# Designing a nanobody against trans-aconitate 2-methyltransferase

The target is the enzyme trans-aconitate 2-methyltransferase, and the binder is a nanobody, a single antibody domain.

Target sequence: MNIYNPIDLLFGGMEKLGPGGNVHTLHLLRLLPKQQFRVIVDAGCGVGRQTMVLAKELGTLVHAVDSHEAFLNDLTQRAKEARIEHLVQTHCMDMKDIPDVFQHIDLLWSEGAAYNIGFSNALTIWASAINPDGFAVVSELSWLREQVPNAVREFFQSGYPDMQSIQQNLAVAENAGYRVLTTYTLPKEAWVEGYYDVLEPRAKALIDHPDSSVRDFAVETVKEIEIFRCSEDSYGYVFYVLQRT

Starting nanobody: QVQLVESGGGLVQAGGSLRLSCAASGLTLEDYIVAWFRRAPGKEREFVAAIRSGVGITYYADSVKGRFTISRDHAKNTVSLQMNSLRPEDTAVYYCAADKDFRPFKYRLAAYYDYWGQGTRVTVSA

The target's site spans helices bearing F11, Y115, F155 and F217, and a loop running through S158 to D162. The nanobody meets it mainly with its CDR2 and CDR3 loops. Numbering is sequential along each chain.

All structures and binding effects described here are computed, not measured. Each mutant is made from, and compared with, the working design, the best one so far.

## The CDR2 and CDR3 contacts

What does R108->K do, given that binder R108 hydrogen-bonds to both the side chain and backbone of target S158?

Result: The swap is computed to be unfavorable, so R108 stays. Lysine keeps only the side-chain bond, and the missing backbone bond may explain the cost.

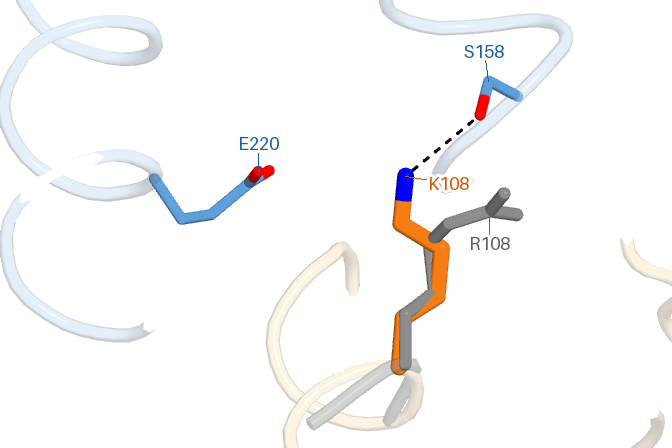
R108->K near target S158 and E220, with the old side chain gray, the new one orange and target residues blue. Each close-up shows one of several predicted models, with close polar atoms joined by dashes; the text goes by what most predictions agree on, which may be fewer bonds.

What follows from G54->F + A111->G? Binder G54 has no steady contact, while A111 rests against target P6, S213 and F217.

Result: The pair is computed to be favorable and enters the working design. F54 lies against target K96, I117 and I125, whereas G111 only grazes alanine's former partners. The new ring's packing is a plausible cause, though neither swap is tested alone.

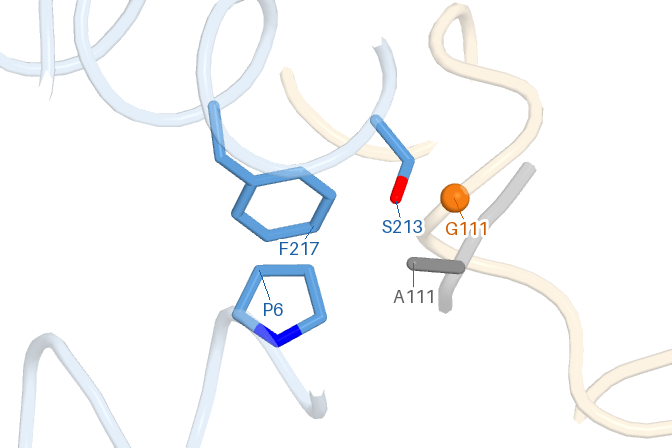
A111->G beside target P6, S213 and F217.

How does I57->K + F102->M + F105->Y fare? Binder I57 touches target D162, F102 meets Y115, N116 and Y160, and F105 sits among F155, F156, G159, Y160 and E220.

Result: Computed to be strongly unfavorable, this mutant is dropped. K57 gains a salt bridge to target D162 and Y105 a hydrogen bond to E224, but positions 102 and 105 both lose target Y160. The polar gains may fail to repay disturbed aromatic packing.

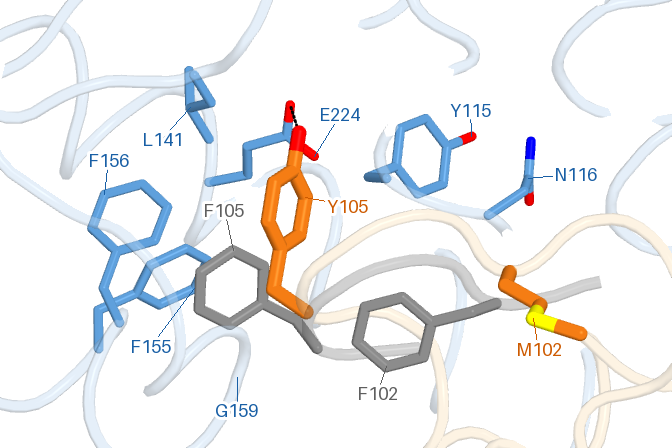
F105->Y and F102->M with target Y115, N116, F155, F156 and E224.

What happens with K106->F? Binder K106 touches target F217 and E220, hydrogen-bonds to T221 and forms a salt bridge with E224.

Result: The working design takes this swap, which is computed to be favorable. F106 gives up both polar links, retains target F217 and E220, and reaches I7 and F11. Covering these hydrophobic residues seems worth more than the charge pair.

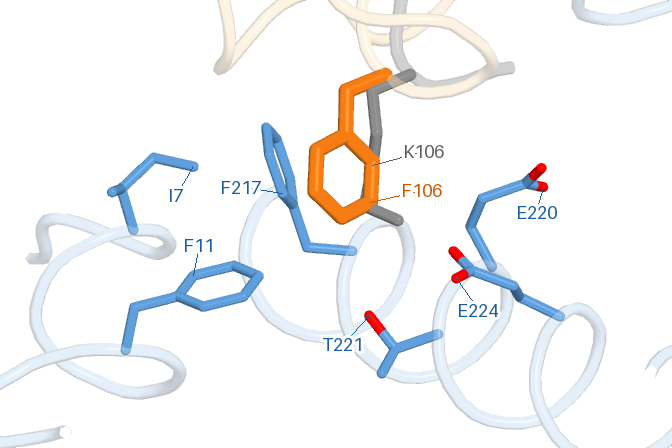
K106->F among target I7, F11, F217, E220, T221 and E224.

What is the effect of I57->T + P104->F? Binder I57 lies against target D162, and P104 against Y115 and Y160.

Result: Together the swaps are computed to be favorable, and both carry forward. T57 adds a hydrogen bond to target D162, while F104 keeps proline's partners and adds L141. A hydroxyl suits a carboxylate and a larger ring can fill hydrophobic space, so either may contribute.

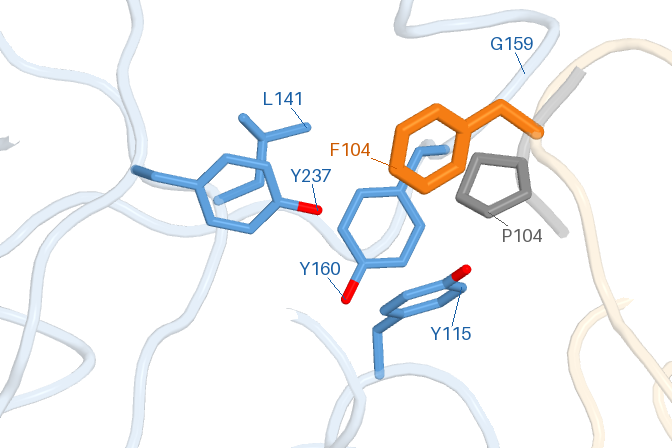
P104->F with target Y115, L141 and Y160.

## Around target I117 and F217

How does F54->S compare, when binder F54 now covers target K96, I117, N121 and I125?

Result: Serine is computed to be unfavorable, and F54 remains. S54 only brushes target N116 and I117, and binder V55 also loses I117. This single swap suggests that the ring's broad contact matters.

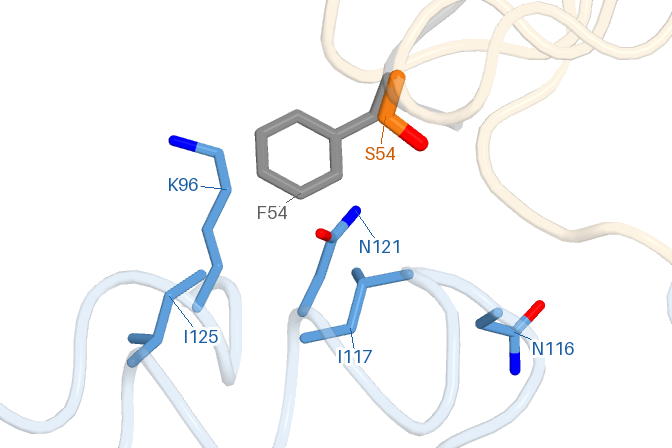
F54->S near target K96, I117, N121 and I125.

What comes of I33->V + R108->K + Y112->F? Binder I33 has no steady partner, R108 now just grazes target S158 and E220, and Y112 leans on F217.

Result: The mutant is computed to be roughly neutral and is not adopted. V33 and K108 make no lasting contact, and F112 still meets target F217, so little changes at the interface.

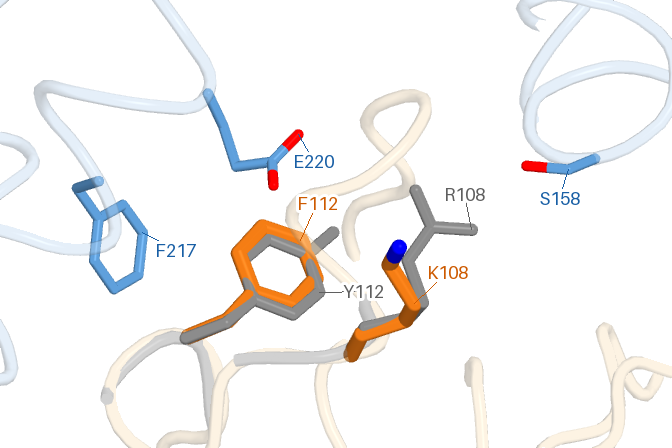
Y112->F and R108->K with target S158, F217 and E220.

What about F54->E + Y59->T + D101->Q? Binder F54 covers the target's I117 patch, Y59 touches P161, and D101 touches and hydrogen-bonds to H68.

Result: This combination is computed to be unfavorable and is set aside. E54 trades packing for a salt bridge to target K96 and a hydrogen bond to N121. T59 retains P161, and Q101 touches H68 without the bond. Lost packing or the lost bond could be responsible.

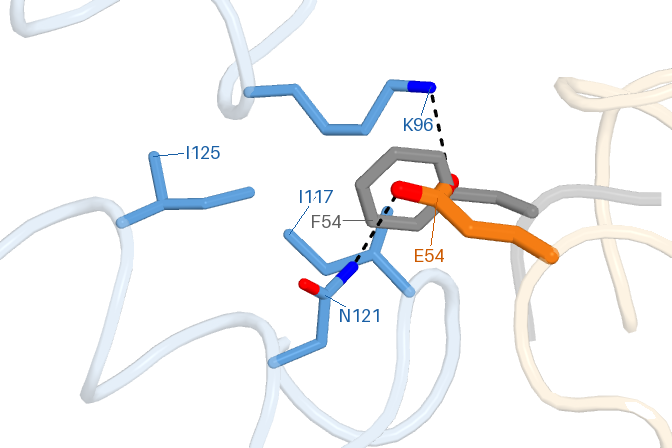
F54->E beside target K96, I117, N121 and I125.

Where does F104->V + G111->V lead? Binder F104 contacts target Y115, L141 and Y160, while G111 skims S213 and F217.

Result: Neither swap is kept, as the pair is computed to be unfavorable. V104 touches target F155 and G159 instead, V111 meets P6, S213 and F217, and binder F106 loses target I7. Valine may be too small at 104, too bulky at 111, or both.

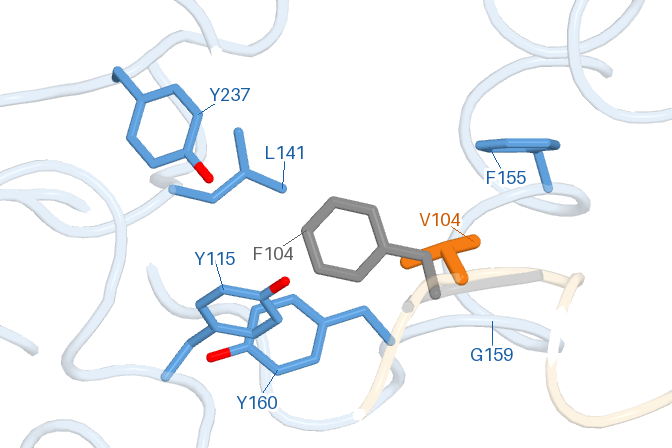
F104->V among target Y115, L141, F155, G159 and Y160.

## Around target E224 and S158

How does the design respond to R103->Y + Y107->L + Y112->F? Binder R103 touches target F11, hydrogen-bonds to Y195 and pairs with the charge of E224. Binder Y107 bonds to the target's S158 backbone, and Y112 rests on F217.

Result: All three join the working design, because the set is computed to be favorable. Y103 lies against target E224 and hydrogen-bonds to it, L107 has no steady partner, and F112 only grazes F217. Elsewhere, binder Y59 gains target G159 and F102 gains I7, while D101 loses contacts with H68. These mixed changes do not clearly explain the gain.

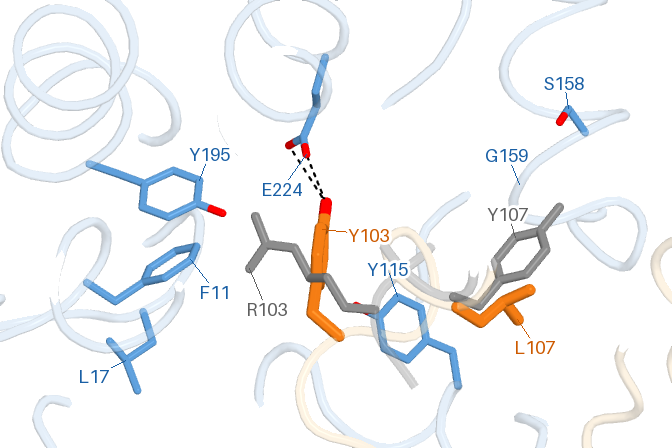
R103->Y and Y107->L with target F11, S158, Y195 and E224.

What does R108->K do in this setting, where binder R108 again makes both hydrogen bonds to target S158?

Result: Here the swap is computed to make little difference, and arginine stays. Lysine loses the backbone bond just as before, so that bond's value apparently depends on the surrounding design.

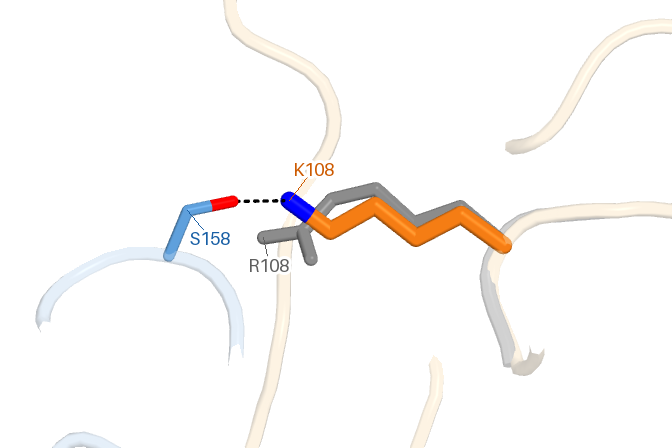
R108->K next to target S158.

## Around target K96, D162 and F11

What happens with D31->L + R52->F? Binder D31, in CDR1, forms a salt bridge with target K96 but sits near the like-charged D94. Binder R52 forms one with target D162 and hydrogen-bonds to the Y115 and N116 backbones.

Result: The pair is computed to be strongly unfavorable and is discarded. L31 touches target D94 and K96, F52 only N116, and binder F102 loses I7, F11 and F71. Nonpolar side chains cannot replace the salt bridges and backbone bonds, which probably explains much of the cost.

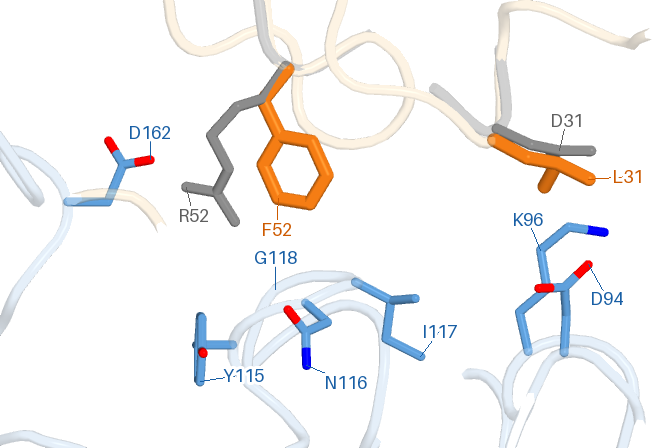
R52->F and D31->L with target D94, K96, Y115, N116 and D162.

How does F106->S fare, with binder F106 lying against target I7, F11, F217 and E220?

Result: F106 is retained, since serine is computed to be unfavorable. S106 makes no steady contact, and binder F102 also loses target I7 and F11, suggesting that the two rings support each other.

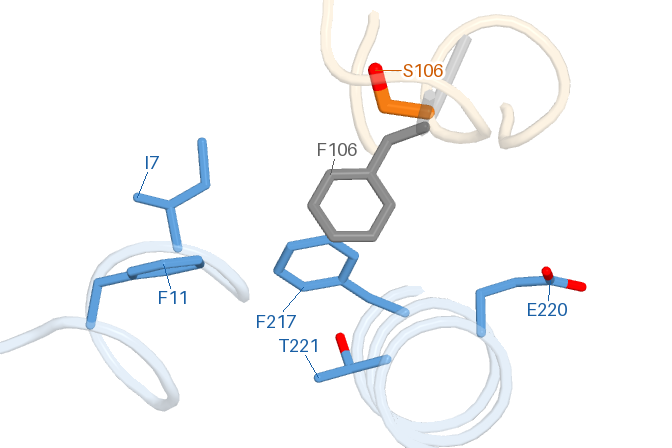
F106->S near target I7, F11, F217 and E220.

What does F54->E do alone, where binder F54 covers target K96, I117, N121 and I125?

Result: The swap is computed to be unfavorable and is not kept. E54 forms a salt bridge with target K96, hydrogen-bonds to N121 and touches I117, but loses I125. As with serine, a polar side chain seems a poor substitute for broad hydrophobic cover.

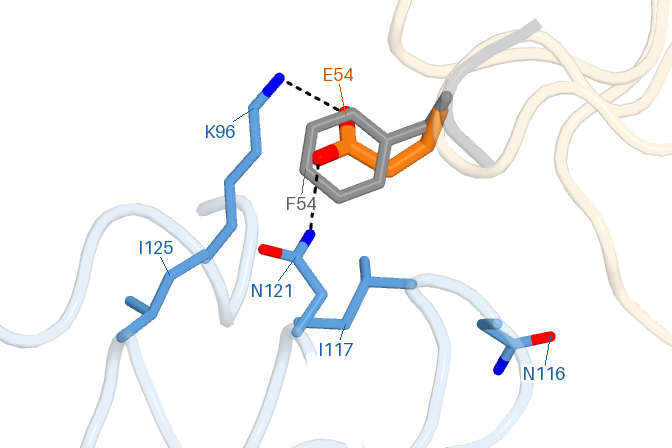
F54->E with target K96, N116, I117, N121 and I125.

## The whole interface

The best design carries G54->F + I57->T + R103->Y + P104->F + K106->F + Y107->L + A111->G + Y112->F. It is computed to be far more favorable than the start, and its interface is predicted with confidence.

Final nanobody: QVQLVESGGGLVQAGGSLRLSCAASGLTLEDYIVAWFRRAPGKEREFVAAIRSFVGTTYYADSVKGRFTISRDHAKNTVSLQMNSLRPEDTAVYYCAADKDFYFFFLRLAGFYDYWGQGTRVTVSA

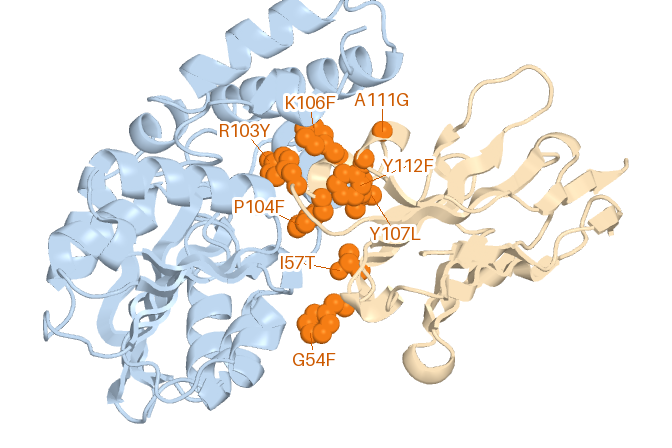
The final complex, with the target pale blue, the binder pale orange and side chains that differ from the start as orange spheres.

The predictions favor large hydrophobic side chains at binder 54, over target I117 and I125, and at 106, against I7, F11 and F217. Single swaps support phenylalanine at both. With less direct evidence, they favor binder F102 by target F11 and F71, F104 on Y115 and Y160, and F105 on F155 and F156.

Around these rings, the favored design keeps polar anchors: binder R52 and T57 to target D162, D31 to K96, Y59 to G159 and Y103 to E224. Position 108 tolerates lysine in some settings. The predictions argue against small or polar residues in place of the phenylalanines, even when a new salt bridge forms, and against making 31 and 52 nonpolar together.